Side-chain replacements in a nanobody against an HTH hxlR-type protein

The nanobody covered a mixed surface on its target, a bacterial HTH hxlR-type domain-containing protein. Helices and strands supplied arginines and aromatic side chains, and an adjoining loop presented a pair of prolines. All structures and outcomes were computed rather than measured, with each sequence change judged from its predicted interface.

The target sequence was: MARTAAVTECPMDWVLRILMGPWTTYILWVLLRSGPSRFGEIKRQVPGISAKVLTERLRMLESTGIVDRRYEATIPPRVTYSLTRRGEELRLVLNQLNELARQWRAADGKAVPAKEDEVRIAPPPAGGSAPAPMHAAEPAE

The starting nanobody was: QVQLQESGGGLVQPGGSLRLSCAASGTDISDDVLGWYRQAPGKERELVASIFGSGKTEYAESVEGRFTISRDNVKNTLYLQMNSLKPEDTAMYYCRDFDTESWGQGTQVTVSS

Backbone model:
Amino acid sequence: MARTAAVTECPMDWVLRILMGPWTTYILWVLLRSGPSRFGEIKRQVPGISAKVLTERLRMLESTGIVDRRYEATIPPRVTYSLTRRGEELRLVLNQLNELARQWRAADGKAVPAKEDEVRIAPPPAGGSAPAPMHAAEPAE
Amino acid sequence: QVQLQESGGGLVQPGGSLRLSCAASGTDISDDVLGWYRQAPGKERELVASIFGSGKTEYAESVEGRFTISRDNVKNTLYLQMNSLKPEDTAMYYCRDFDTESWGQGTQVTVSS
């Protein structure tokens, strides 16, 4: 394995290219906290993300072996996203980042929620029947 | 934006055939779990057919043997071939992408007796 001496070729470079996209690290944090999740459950926990961006990020994370997309042949079918073993290895890094973020908020005099309050699972949408108000067009988000 | 757009609905006599299309834009659906739902007036939306990334298909008992779900990955399009149509098949038909939890706008199928 050959390396050049440029700064952009350090081992961090390829990981940072994965992690630095908009919302990517936040999506990973949600999956670490909530465990296996459906698309809508992730989307509700990442404020401001559009369906298109979430799809693109999940597909990229799948292609890099960090997220797994699991299908269940239930009625209706269920698709869930979860961290692979490689994805779970980010737990230490993201937990330390969260600890730092908590320290900075406290130093700034801002409220810091209890750690158990950081894990919230959004209520599931109405499942398996008519979707709650059938979006004649998906809202842009 | 991710969009699913159905077409191919219409008015048909009992025993006739229609093919519904669901064209996707803004995402590649070739490995997704996809399905067709329908909703008759005054009834809940029901799943009528699904197709998995593997190519496996499943059908509701009420349409088995008459409807065929398929996809064309080159055209990024999901299809529903409906044969031997009955008045009971009259409904608004919707495509569904289970991976992204997206819905289409629907296309009306009317089977007149």
């Amino acid at each position: 394995m050959a390396r050049t001496a440029a700064v952009t070729e350090c081992p961090m470079d390829w990981v940072l290219r994965i992690l630095m996209g908009p919302w990517t690290t936040y999506i990973l944090w949600v999956l670490l906290r909530s465990g296996p999740s459906r698309f809508g459950e992730i989307k509700r926990q990442v404020p401001g993300i559009s369906a298109k961006v979430l799809t693109e990020r999940l597909r990229m994370l799948e292609s890099t072996g960090i997220v797994d997309r699991r299908y269940e042949a239930t009625i209706p079918p269920r698709v869930t996203y979860s961290l692979t073993r490689r994805g779970e290895e980010l737990r230490l890094v993201l937990n330390q980042l969260n600890e730092l973020a908590r320290q900075w908020r406290a130093a700034d005099g801002k409220a810091v929620p209890a750690k158990e309050d950081e894990v919230r699972i959004a209520p599931p949408p109405a499942g398996g029947s008519a979707p709650a108000p059938m979006h004649a067009a998906e809202p842009a988000e | 934006q991710v969009q699913l757009q159905e077409s191919g609905g219409g008015l048909v006599q009992p025993g006739g055939s229609l093919r519904l299309s669901c064209a996707a834009s803004g995402t590649d659906i070739s490995d997704d779990v996809l399905g067709w739902y329908r909703q008759a007036p005054g009834k809940e939306r029901e799943l009528v057919a699904s197709i998995f990334g593997s190519g496996k298909t499943e059908y509701a008992e009420s349409v088995e043997g008459r409807f065929t779900i398929s996809r064309d990955n080159v055209k990024n399009t999901l299809y529903l071939q409906m044969n031997s149509l009955k008045p009971e098949d009259t409904a608004m038909y919707y495509c569904r992408d289970f991976d992204t939890e997206s819905w289409g706008q629907g296309t009306q199928v009317t089977v007149s007796s």

Residues were numbered sequentially along each chain, without an antibody numbering scheme. Initially, binder D32 in CDR1 formed salt bridges with target R59 and R69, and D99 in CDR3 also paired with R69. Binder V33, L47, F52 and F98 lay against the target's P76 and P77 and nearby residues, while binder T100 and E101 met target F39. Each variant was made from, and compared with, the best design so far.

The first variant combined D99N and E101M in CDR3 and was a much poorer predicted binder. Besides its salt bridge, D99 had contacted target V79 and Y81, while E101 had hydrogen bonded to the backbone of target G40. No reliable pose emerged. Removing two negative charges beside a basic surface may have been responsible, although their effects could not be separated.

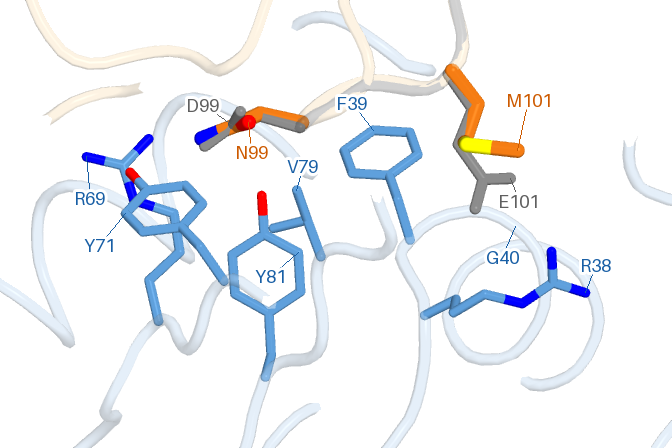
D99N and E101M are laid onto the earlier pose near target F39, G40 and R69, with old side chains gray, new ones orange and target residues blue. In every panel, a dashed line is a polar contact in that particular model; the description keeps to bonds found in a majority of the models.

Predicted binding was also greatly reduced by D99F with T100Q. Phenylalanine could not reproduce the salt bridge to target R69, and glutamine put a longer side chain where threonine had rested on target F39. The complex was too uncertain for new contacts to be assigned.

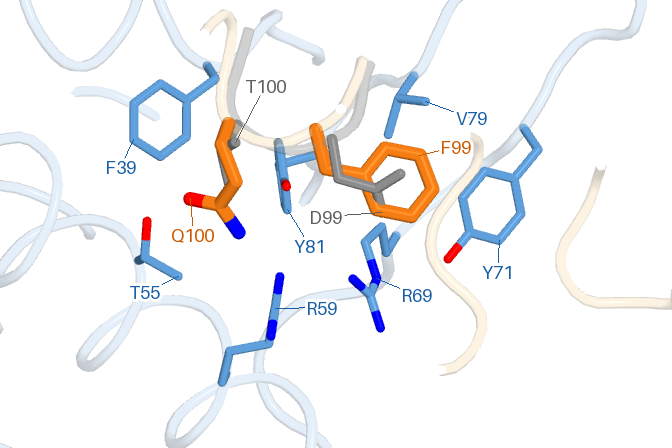
D99F and T100Q are laid onto the earlier pose beside target F39, T55, R69 and V79.

Pairing S50T in CDR2 with D99Q gave a much poorer predicted binder. S50 had only grazed target P77, whereas glutamine removed the charge facing target R69. The latter seemed the likelier cause, but neither replacement was isolated and no dependable pose was obtained.

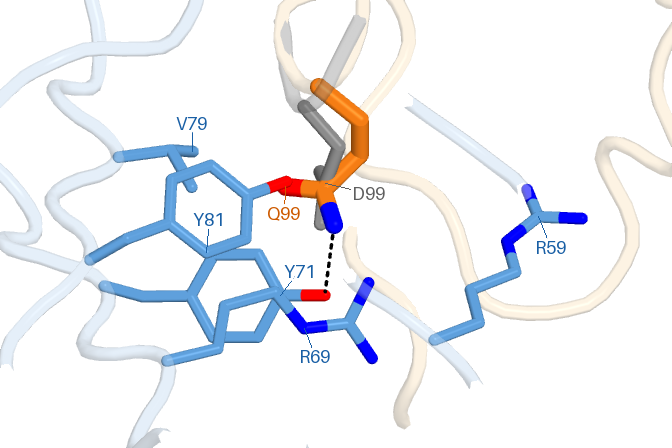
D99Q is shown with target R59, R69, Y71, V79 and Y81.

A variant carrying G26L and D32G in CDR1 and F98D in CDR3 was expected to be a far weaker binder. G26 had made no stable contact, but D32G removed the partner of two target arginines, and F98D placed a charge where a ring had covered the target prolines. Either could explain why the nanobody was no longer placed with confidence.

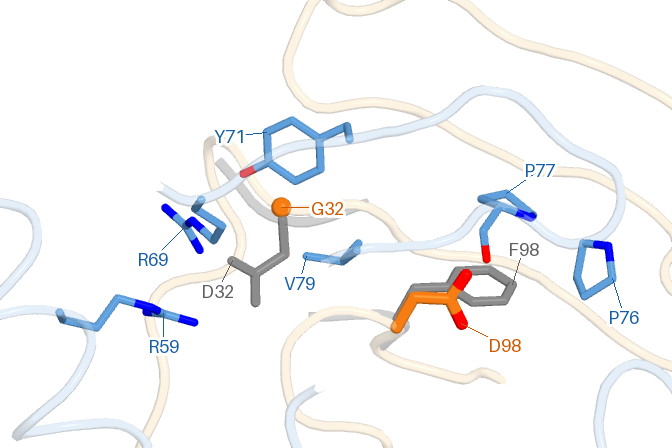
F98D and D32G are laid onto the earlier pose near target R59, R69, P76 and P77.

D99V alone sharply reduced predicted binding. Valine is close to aspartate in size but cannot pair with target R69, and the pose became unreliable. This isolated the importance of position 99 and suggested that its charge contributed.

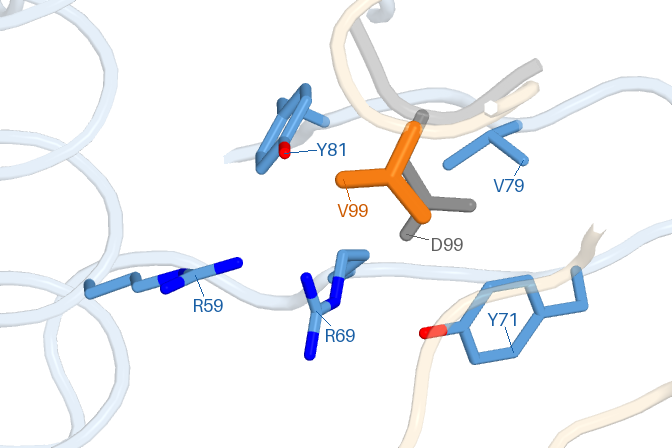
D99V is shown among target R69, Y71, V79 and Y81.

E58I in CDR2 produced a better predicted binder and was carried forward. Glutamate had scarcely reached target A73, whereas isoleucine packed against both A73 and I75. The pose shifted, and binder S50 settled onto target P77. A nonpolar side chain apparently suited this nonpolar loop better than an acid did.

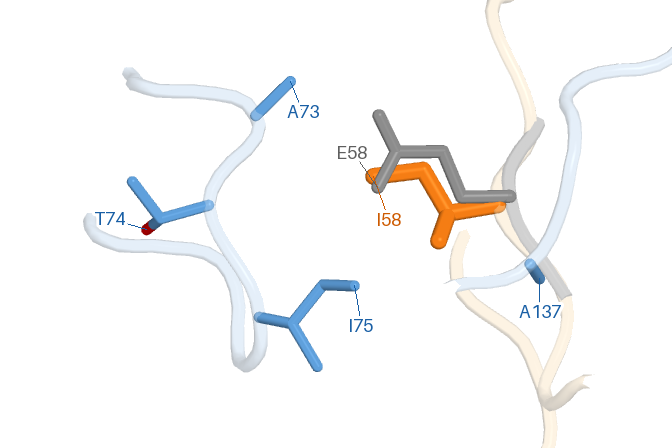
E58I is shown near target A73 and I75, with the old binder laid onto the new pose.

With D28Y in CDR1 and T100S in CDR3, predicted binding was reduced. Position 28 kept its backbone hydrogen bond to target R59, and serine still touched target F39. Binder T27 and D31 even gained hydrogen bonds to target R59 and R69, respectively, so the contacts did not explain the decline.

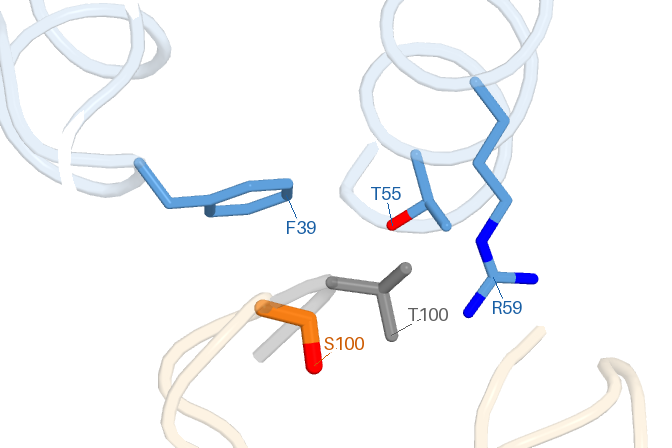
T100S is shown with target F39, T55 and R59.

The single replacement F98M made a much poorer predicted binder. Phenylalanine had lain against target P76 and P77, and methionine yielded no trustworthy pose. Aromatic faces stack well on proline rings, so hydrophobicity alone was probably insufficient here.

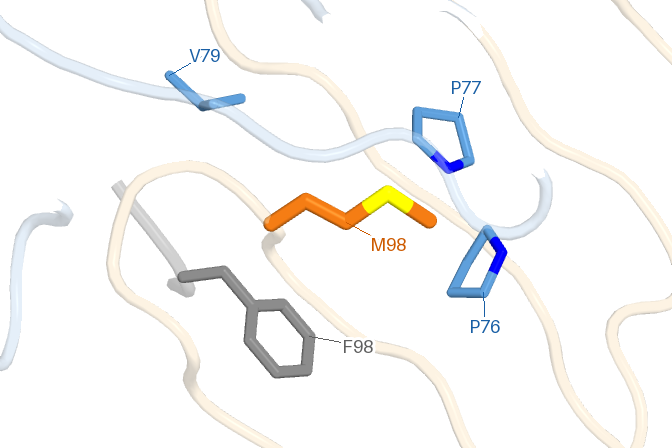
F98M is shown beside target P76, P77 and V79.

The combination of F52M and I58L in CDR2 with D99P was expected to be a weaker binder. Methionine kept target A73 and P77 but lost Y71 and E72, while leucine left target A73 and I75 for A136. Proline gave up the salt bridge, yet packed against target R69, Y71 and V79 and preserved the backbone hydrogen bond to Y81. That fit may explain why the decline was milder than with the earlier replacements of D99.

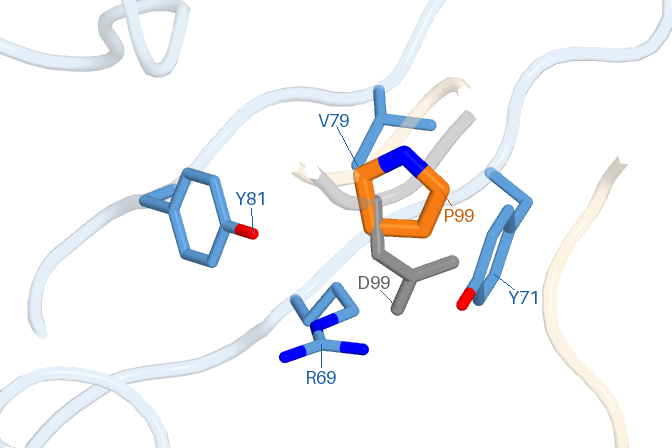
D99P is shown with target R69, Y71, V79 and Y81.

G53P and Y59H, both in CDR2, improved predicted binding and joined E58I in the best design so far. Proline rested on target Y71, where glycine had made no lasting contact, while histidine lost the tyrosine's contact with target A137. Added packing or a stiffer loop may have helped, but neither replacement could be credited alone.

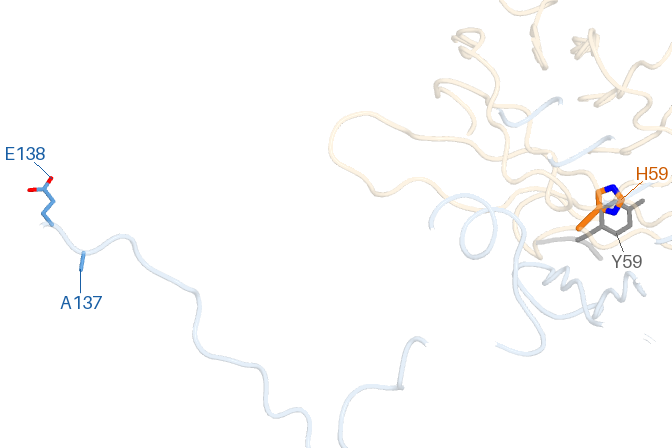
Y59H is shown near target A137 and E138.

Predicted binding was greatly reduced by F52Q with E101K. In the best design so far, F52 covered target Y71, A73 and P77, and E101 had acquired a salt bridge to target R38. Glutamine removed the ring, and lysine presumably faced repulsion from the arginine. No pose could be assigned confidently.

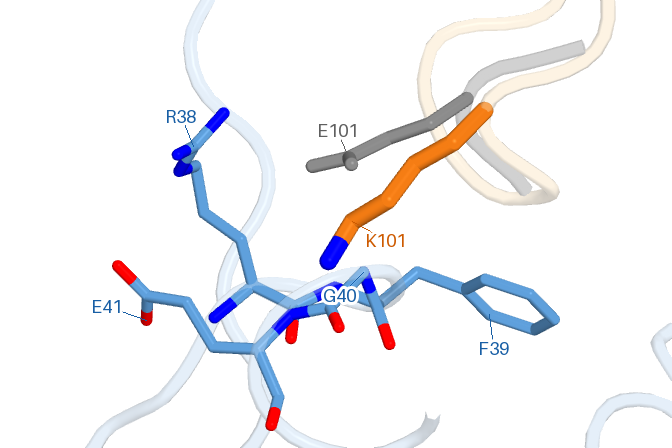
E101K is laid onto the earlier pose beside target R38, F39 and G40.

V33L in CDR1 together with F52L gave a far poorer predicted binder. L33 retained the contacts with target Y71, P77 and V79, but L52 made no consistent contact. The pose shifted, and binder L47 and F98 both lost target P76, suggesting that these nonpolar residues fitted the loop as a group.

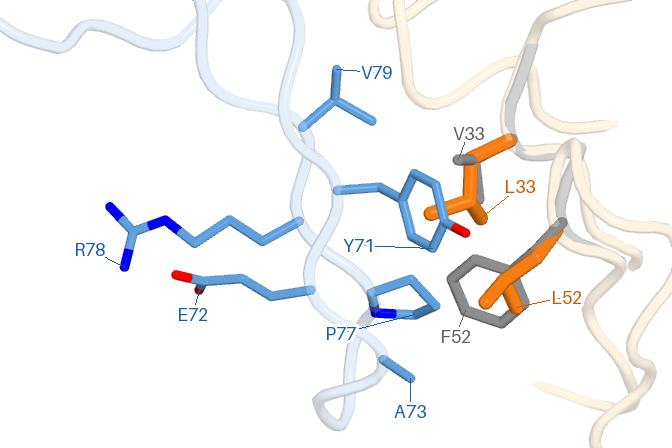
V33L and F52L are shown near target Y71, A73, P77 and V79, with the old binder laid onto the new pose.

G26N and D31S in CDR1 left predicted binding essentially unchanged and were not retained. Position 26 still only brushed target K52. Serine hydrogen bonded to target R69, which aspartate had hardly touched, and made a backbone hydrogen bond to target Y71, without evident net benefit.

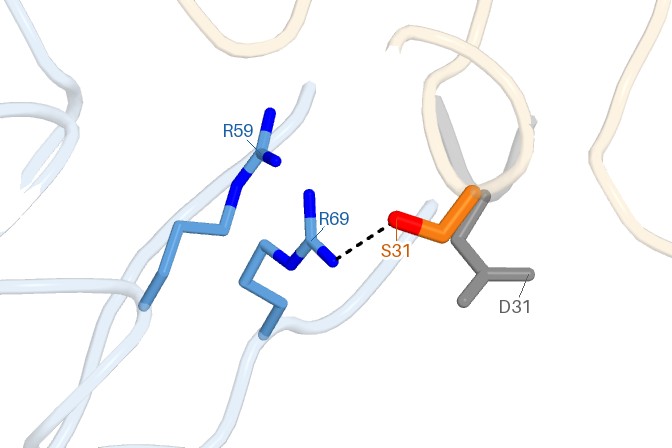
D31S is shown with target R59 and R69, with the old binder laid onto the new pose.

With F52N alone, the nanobody was expected to be a much weaker binder. Asparagine reached target Y71 but not A73 or P77, and the neighbouring binder P53 lost its contact with Y71. A small polar side chain seemed unable to span the patch covered by the ring.

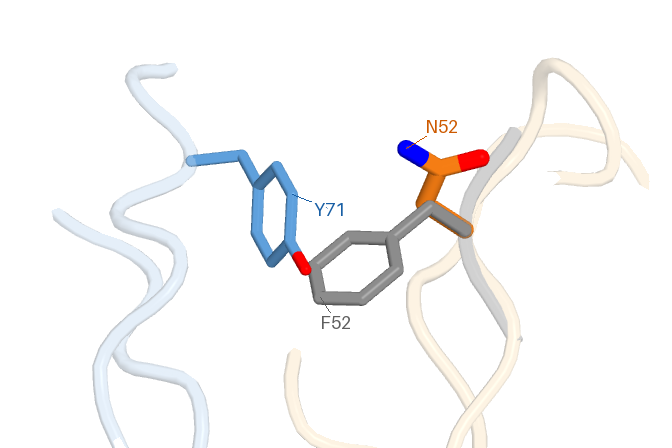
F52N is shown beside target Y71, with the old binder laid onto the new pose.

D31T in CDR1, with S54D and I58K in CDR2, yielded a better predicted binder, and all three were kept. In a shifted pose, T31 hydrogen bonded to target R69, while position 54 remained at the margin of target Y71. K58 exchanged packing on target A73 for a hydrogen bond to its backbone. Individual contributions were unresolved, but position 58 evidently did not have to be nonpolar.

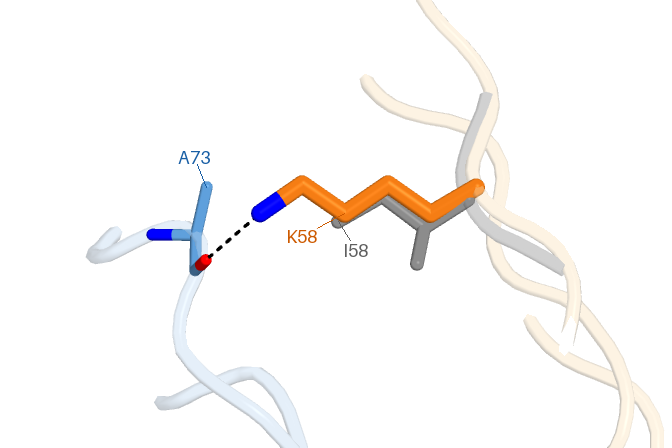
I58K is shown beside target A73, with the old binder laid onto the new pose.

Introducing T31I, F52L and F98M greatly reduced predicted binding. I31 packed against target R59 and bonded to R69 only through the backbone. L52 lost target A73 and P77, M98 lost target P76, and binder K58 lost its bond to A73. This thinner coverage of the loop agreed with the earlier losses of either phenylalanine.

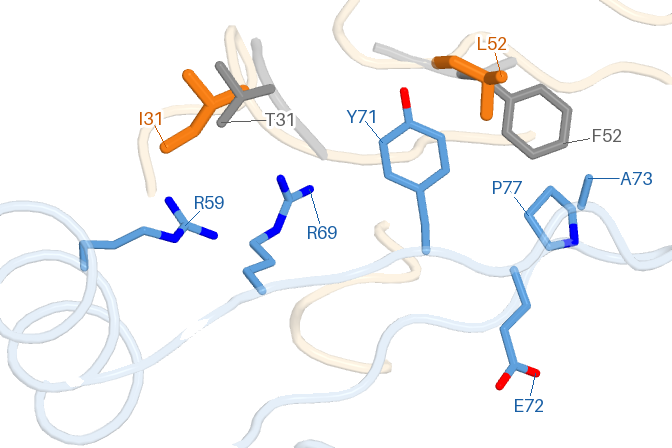
F52L and T31I are shown with target R59, R69, Y71, A73 and P77.

The CDR3 variant with F98M and E101V was a much poorer predicted binder and had no reliable pose. Valine could form neither the salt bridge to target R38 nor the side-chain hydrogen bond to G40. Because F98M had been severely damaging by itself, the cost of E101V remained unknown.

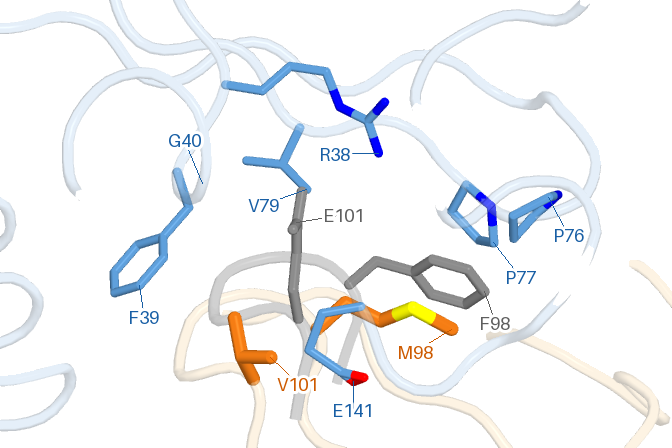
E101V and F98M are shown with target R38, F39, G40, P76 and P77.

The best design overall carried D31T, G53P, S54D, E58K and Y59H relative to the start and was a far better predicted binder. Its sequence was: QVQLQESGGGLVQPGGSLRLSCAASGTDISTDVLGWYRQAPGKERELVASIFPDGKTKHAESVEGRFTISRDNVKNTLYLQMNSLKPEDTAMYYCRDFDTESWGQGTQVTVSS

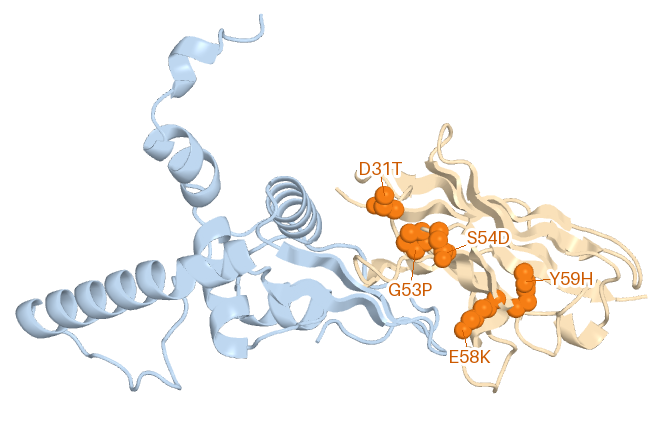
The final complex is shown with the target pale blue, the binder pale orange and side chains that differ from the start as orange spheres.

Taken together, the predictions favored aromatic rings at binder positions 52 and 98, supported by nonpolar V33 and framework L47, around the target's Y71 and proline loop. They also favored aspartate at binder position 99, facing target R69. The binder acids D32 and E101 complemented target R59, R69 and R38, although neither was tested alone. Improvements arose around this core, in designs with threonine at 31, proline at 53, and either isoleucine or lysine at 58 to reach target A73. The changes to avoid were aliphatic or polar substitutes for either phenylalanine and removal of the acid at 99, with weaker evidence against losing those at 32 and 101.